# A nanobody against an Actinomycetes polymer-forming cytoskeletal protein

The target was a polymer-forming cytoskeletal protein from Actinomycetes: MRTENGKIENRTTLTEYLQLHGMWVGDCTVTHGAHLQLHGTITGDLTVGKGSTATVHGMVSGHLTAIGRVEVAGMVVGRATGGGLTVARGAHVGR

The starting nanobody, numbered sequentially along its chain, was: QVQLVESGGGLVQPGGSLRLSCVASGFTFSNTLDNWFRQAPGKEREFVAGVFSFIGYTYYADSVKGRFTVSRDDAKNTVYLQMNSLKPEDTGVYYCKRLSLTTGESLWGQGTQVTVSS

A model of the two together, with the target as the first chain:
Amino acid sequence: MRTENGKIENRTTLTEYLQLHGMWVGDCTVTHGAHLQLHGTITGDLTVGKGSTATVHGMVSGHLTAIGRVEVAGMVVGRATGGGLTVARGAHVGR
Amino acid sequence: QVQLVESGGGLVQPGGSLRLSCVASGFTFSNTLDNWFRQAPGKEREFVAGVFSFIGYTYYADSVKGRFTVSRDDAKNTVYLQMNSLKPEDTGVYYCKRLSLTTGESLWGQGTQVTVSS
């Protein structure tokens, strides 16, 4: 599993396992069976495609679309939608 | 130079309490996301709790909800983890992490040992 403590810029897709403690600048699409463990922040939207997964224990500043399985325990400032979505008790999800 | 130093760990009986501290030194971090993580022997490091500095929003792993509380004292540049109703499965090294929302870089402390056993 790759761990990143810094800033990721100029990427829009994630196709590998990533544990992110830093910042993903812009929109992030998790695809190709990849997994995102988000402990840091995404400044744009997060989309998790079919067959891919994520945990949101940090913040998504935009919207979350969970086609694949996503557990939210942190914060999504925008809306969170999709059949793969699980929102933990106490998590913050906007309208 | 920025450092995070954890303290407050120790040996405690099941059902007991501990309060961990994470003191940051160096330049001020007015816009941060602070996390607590823990690592048991032979296991991967796992998320415990988080707090955003500017809004004070806190959030927790399911395994610790209702038992642990994360808080900040901005004047002391310190993040706390109050651990109540401790269980043997809470045993591990506890780490704090600070993400600067300005720079996008994160920094880890060196950890403090928590052991919960009879």

All structures and binding outcomes described here were predicted by computation, and none was measured.

## Y57→S

In CDR2, the binder's Y57 lay against target G74, M75 and H92 and hydrogen-bonded to the backbone of G74, G90 and H92. Benchmarked against the starting design, the Y57→S mutant ranked lower for predicted binding. It could not be placed reliably on the target, perhaps because serine was too short to cover the same surface. The starting design remained the incumbent.

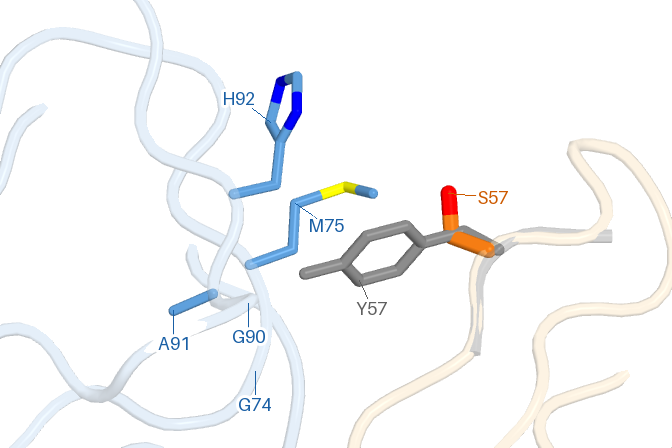
Y57→S laid onto the earlier design's pose, with the old side chain gray, the new one orange, and target G74, M75, G90, A91 and H92 blue. Each close-up shows one of several predicted models, with close polar atoms joined by dashes; the description keeps to bonds found in a majority of the models.

## Y59→F

The binder's Y59, also in CDR2, touched target H57, A73 and G74 and hydrogen-bonded to the H57 backbone. In the Y59→F mutant, predicted recognition of the target was better, and it became the incumbent. Phenylalanine kept the ring's contacts without the hydrogen bond, suggesting that the hydroxyl was dispensable here. Contacts with target T41 and N5 were also lost elsewhere, so the contacts did not explain the gain.

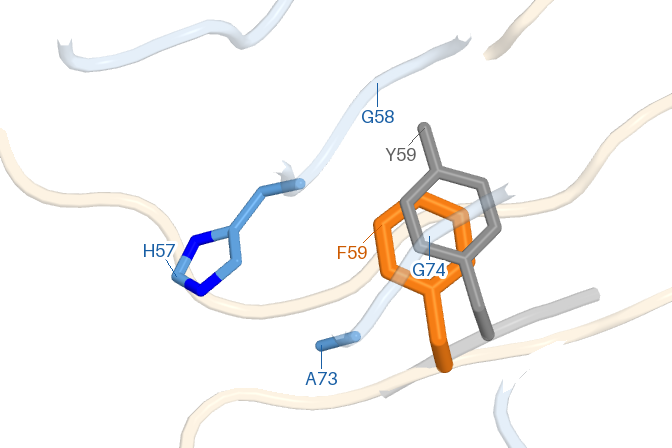
Y59→F beside target H57, G58, A73 and G74.

## N35→Y

The binder's N35, in CDR1, only grazed target H39. For the N35→Y mutant, binding was expected to be on par with the incumbent's, and the change was not kept. Tyrosine rested on target H39 and hydrogen-bonded to the backbone of H39, G40 and H57, while CDR2 contacts shifted. The new bonds may only have repaid the cost of stripping water from polar groups.

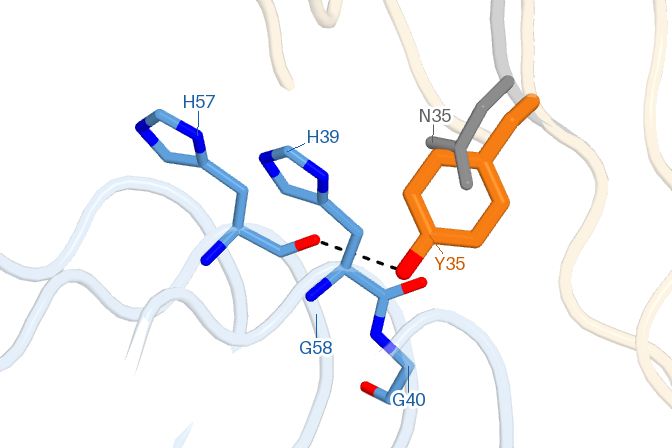
N35→Y beside target H39, G40, H57 and G58.

## Y57→F and S106→D

In the incumbent, Y57 touched target G74, G90, A91 and H92 and hydrogen-bonded to the backbone of A73, G90, A91 and H92. The binder's S106, in CDR3, bonded to the backbone of target N5. Checked in silico, Y57→F with S106→D looked like a large downgrade and was discarded. No dependable complex emerged. The loss of the tyrosine hydroxyl or the arrival of a negative charge near the target backbone could have been responsible, and this pair did not separate them.

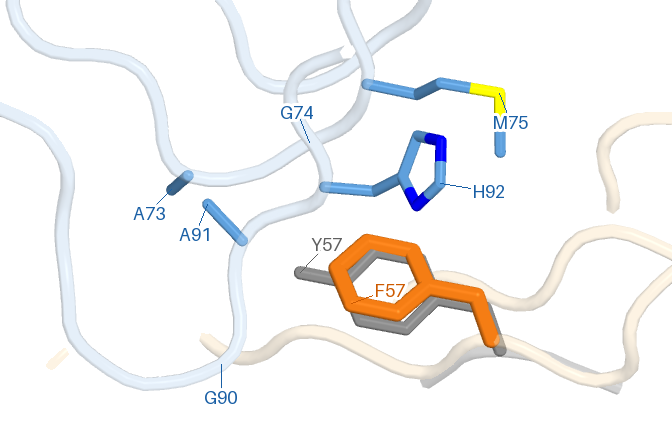
Y57→F near target A73, G74, M75, G90, A91 and H92.

## F52→L and L101→F

The binder's F52, in CDR2, leaned on target M59 and M75, and its L101, in CDR3, also met M59. Given F52→L and L101→F, the mutant was expected to fall far short of the incumbent in binding, and neither change was kept. Its position on the target was uncertain. Both sites stayed hydrophobic, so the fit around the methionines was a likelier problem than polarity.

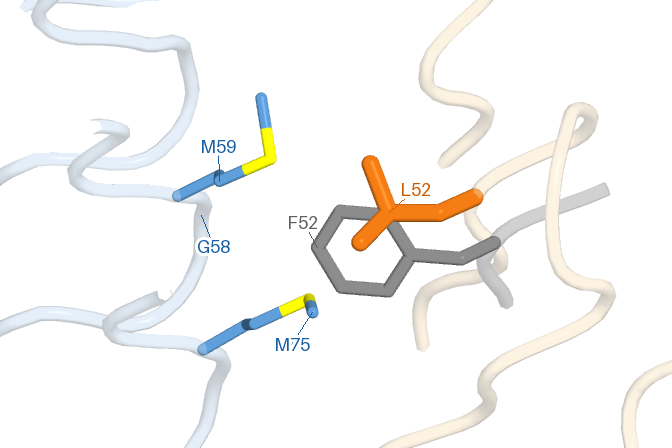
F52→L beside target G58, M59 and M75.

## I55→V, Y57→T, L99→R and G104→L

In CDR2, I55 touched target M75, and Y57 bridged the target loops around G74 and H92. In CDR3, L99 covered target G22, G40 and T41, while G104 skimmed target N5, G22 and M23. Against the incumbent, the quadruple mutant ranked far lower for predicted binding and was dropped. No convincing binding mode was found. Removing the ring at 57, burying a charge at 99 and crowding the backbone at 104 were all plausible causes.

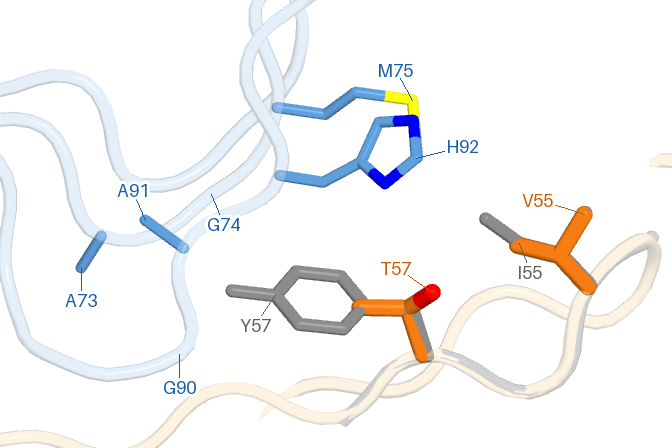
Y57→T and I55→V laid onto the earlier design's pose, near target A73, G74, M75, G90, A91 and H92.

## S100→T

The binder's S100, in CDR3, had no consistent contact with the target. In the S100→T mutant, predicted recognition was intact but no better, so the incumbent stood. Threonine likewise found no lasting partner, and small gains elsewhere came with small losses. A conservative change off the contact surface apparently mattered little.

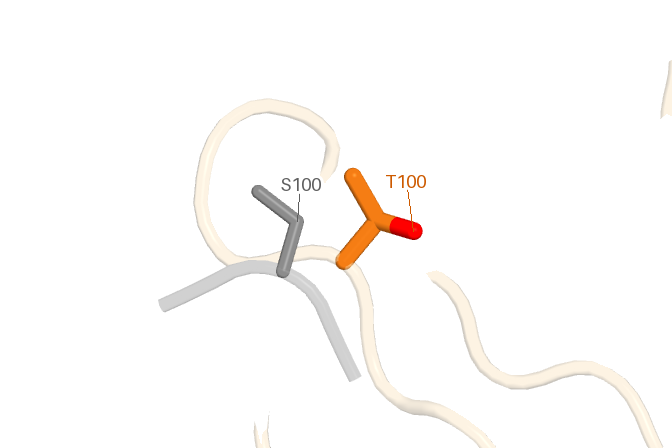
S100→T, with no target residue close enough to be drawn.

## F52→R and T103→Q

The binder's F52 sat against target M59 and M75, and the backbone of its CDR3 residue T103 hydrogen-bonded to target K7. With F52→R and T103→Q, binding was expected to be far weaker than the incumbent's, and the pair was set aside. The mutant had no well-defined placement. A charged arginine probably suited the methionine patch poorly, although T103→Q could have contributed.

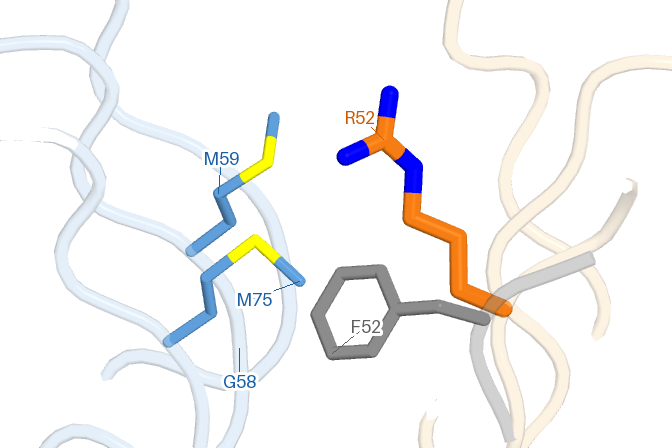
F52→R beside target G58, M59 and M75.

## Y57→T

This change alone replaced the binder's Y57, which spanned target G74 and the G90–H92 loop. In silico, Y57→T looked like a large downgrade, and tyrosine stayed. Modelling gave no trustworthy complex. As with serine, a hydroxyl on a short side chain seemed unable to replace the reach and broad face of a ring.

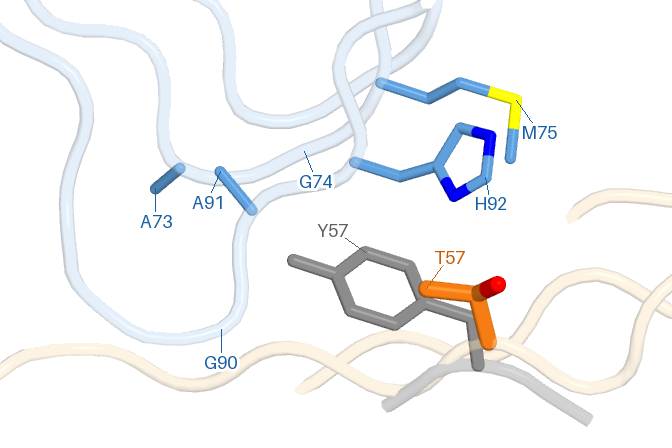
Y57→T near target A73, G74, M75, G90, A91 and H92.

## S100→F and S106→D

The binder's S100 lacked a regular partner, whereas its S106 bonded to the backbone of target N5. Given S100→F and S106→D, the mutant was expected to bind far less well than the incumbent and was not kept. Its bound arrangement was unresolved. Suspicion fell on aspartate, which had now appeared in two steep declines and cannot normally donate a side-chain hydrogen bond as serine can, but it had not been tested alone.

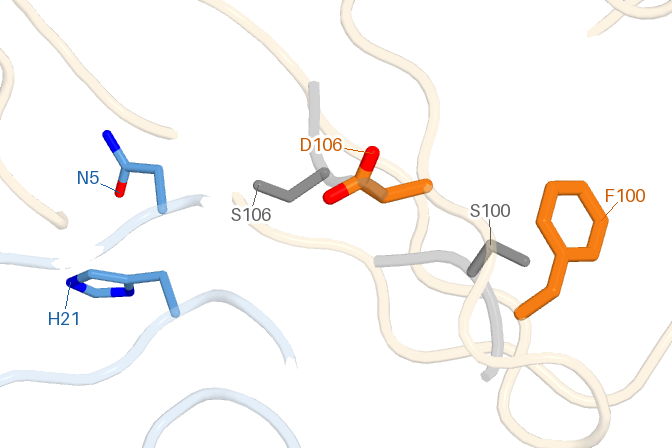
S106→D and S100→F, with target N5 and H21.

## L33→F and Y57→F

The binder's L33, in CDR1, touched target G58, while its Y57 both covered and hydrogen-bonded to the target's G90–H92 loop. Benchmarked against the incumbent, the mutant with L33→F and Y57→F ranked higher for predicted binding, and both changes joined Y59→F.

F33 reached target G40 as well as G58, plausibly because glycines leave the backbone open to a flat ring. F57 lay on target G74, M75, A91 and H92 without the former hydrogen bonds, suggesting that the ring mattered more than its hydroxyl. Elsewhere, the binder's K65 and S106 gained bonds to the backbone of target R89 and N5, respectively, while some packing on target M75 and T41 was lost. Neither change could be credited alone.

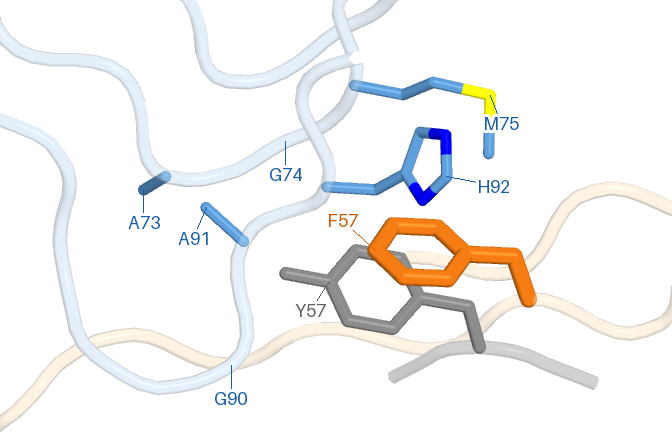
Y57→F among target A73, G74, M75, G90, A91 and H92.

## F57→T

The new incumbent's F57 covered target G74, M75, A91 and H92. In the F57→T mutant, predicted recognition was poorer, so phenylalanine was retained. Threonine still met target M75 and H92 but no longer reached G74 or A91, and the binder's F59 traded target H57 for M75 and H92. A small residue again seemed to leave the site underfilled.

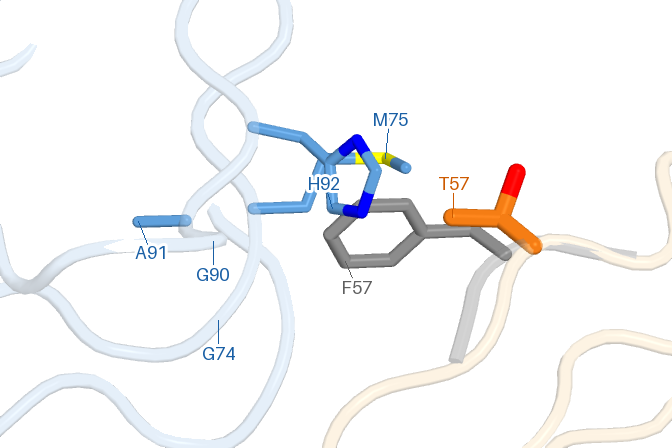
F57→T beside target G74, M75, G90, A91 and H92.

## I55→W and G104→M

The binder's I55 touched target M75, and its G104 paired backbone to backbone with target K7. For the mutant with I55→W and G104→M, expected binding was far weaker than the incumbent's, and both changes were dropped. The complex could not be modelled with confidence. Tryptophan may have been too bulky, or the close backbone approach at 104 may have required glycine.

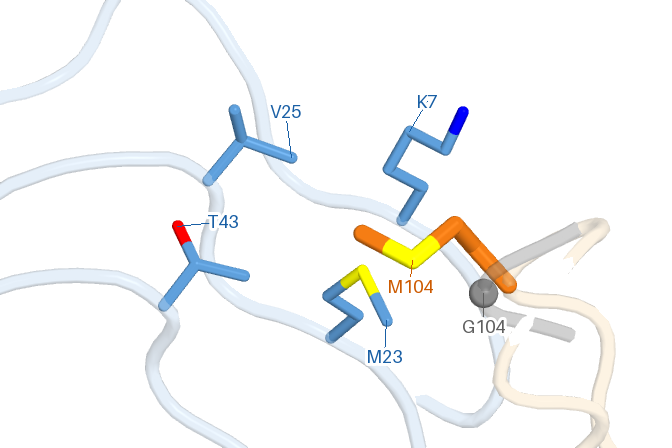
G104→M laid onto the earlier design's pose, near target K7, M23, V25 and T43.

## F33→N and L101→F

The binder's F33 lay over target G40 and G58, while its L101 now only brushed target M23 and T41. Checked computationally, F33→N with L101→F looked like a large downgrade, leaving the incumbent in place. With no reliable structure to inspect, either a gap left by the short asparagine or crowding by the new ring was conceivable.

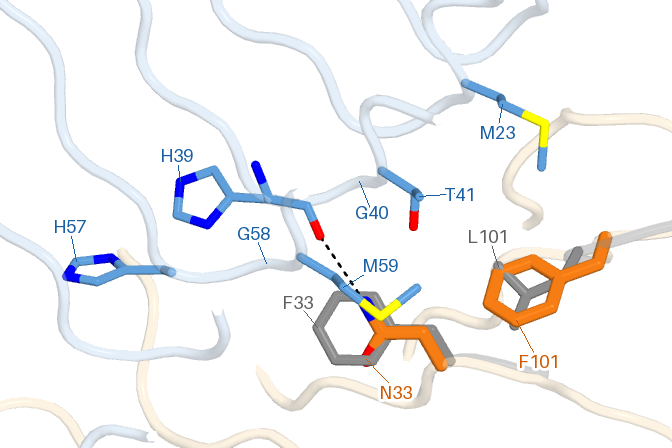
F33→N and L101→F, with target M23, H39, G40, T41, H57, G58 and M59.

## L101→F

Here the binder's L101, in marginal contact with target M23 and T41, was changed alone. Given L101→F, the mutant was expected to surpass the incumbent in binding, and it took its place. The larger ring settled against target M23, T41 and M59, probably benefiting from the way flexible methionines mould around aromatic faces. The binder's L99 regained target T41, though its F33 lost target G40.

This result implicated F33→N in the preceding decline. It also cast suspicion on F52→L, although that change had been tried in an older background.

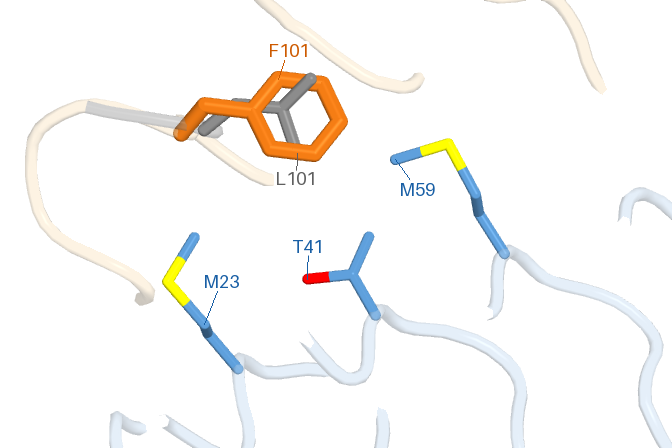
L101→F beside target M23, T41 and M59.

## F33→Q, F52→I, I55→Y and F59→Y

In the incumbent, F33 touched target G58, F52 met target M59 and M75, I55 met target M75, and F59 rested on target H57, A73 and G74. Set against that design, the quadruple mutant ranked higher for predicted binding, and all four changes were kept.

Q33 lay on target G40 and hydrogen-bonded to T41 and to the backbone of H39 and G40, perhaps reaching partners that the shorter asparagine could not. I52 kept both methionine contacts, and Y55 spread across target M59, M75 and V77. Y59 restored the bond to the target's H57 backbone, while the binder's L99 lost target T41. No single change could claim the gain, and tyrosine at 59 had earlier ranked below phenylalanine when compared alone.

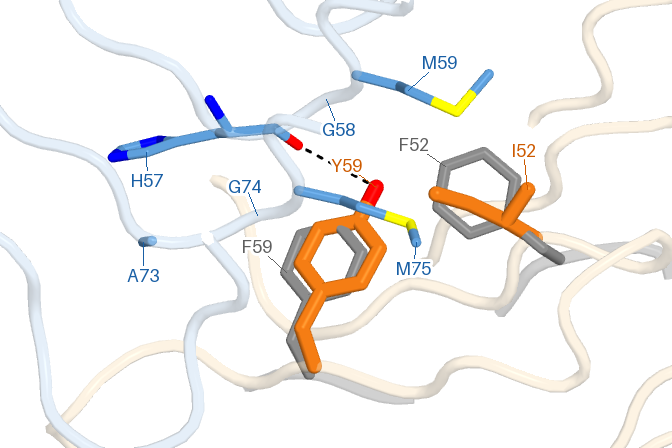
F59→Y and F52→I, with target H57, G58, M59, A73, G74 and M75.

## The design with L33→Q, F52→I, I55→Y, Y57→F and L101→F

That mutant was the best overall, with a confidently modelled interface and predicted binding far better than the starting design's. Position 59 had returned to tyrosine, leaving five net changes.

Its sequence was: QVQLVESGGGLVQPGGSLRLSCVASGFTFSNTQDNWFRQAPGKEREFVAGVISFYGFTYYADSVKGRFTVSRDDAKNTVYLQMNSLKPEDTGVYYCKRLSFTTGESLWGQGTQVTVSS

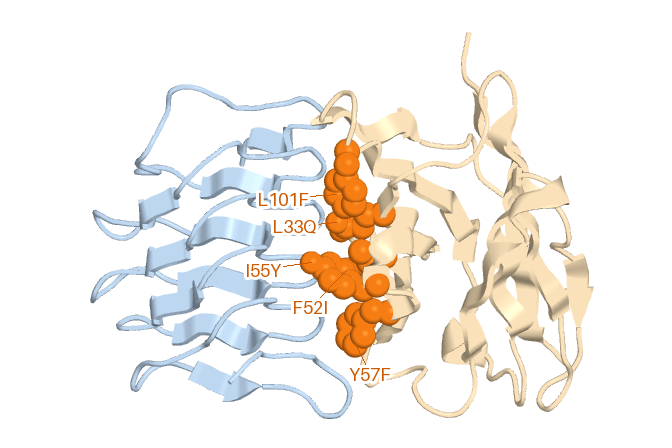
The whole final complex, with the target pale blue, the binder pale orange and the side chains that differ from the start as orange spheres.

## What the target wanted from a binder

The predictions favored aromatic and hydrophobic side chains laid over the target's glycine- and methionine-rich loops. The clearest evidence was for a ring at binder position 57, against target G74, M75 and H92, and for phenylalanine at 101, against target T41 and M59. Either phenylalanine or tyrosine served at binder position 59. Target M59 and M75 accepted phenylalanine or isoleucine at binder position 52, alongside isoleucine or tyrosine at 55. At binder position 33, the improved designs carried either a flat ring or a glutamine long enough to bond to the target backbone.

The best design also retained L99 over target G22 and G40, and G104 and S106 paired with the backbone of target K7 and N5. Its F37, F47, K97 and W108 contacted the target's histidine patch of H21, H39 and H57, but they were never varied.

The predictions argued against serine or threonine at binder position 57 and, by inference, asparagine at 33. Leucine or arginine at 52, tryptophan at 55, arginine at 99, bulky residues at 104 and aspartate at 106 were suspect, though seen only in combinations. Extra hydrogen bonds did not by themselves improve predicted binding, which seemed to depend more on side chains of the right reach and shape.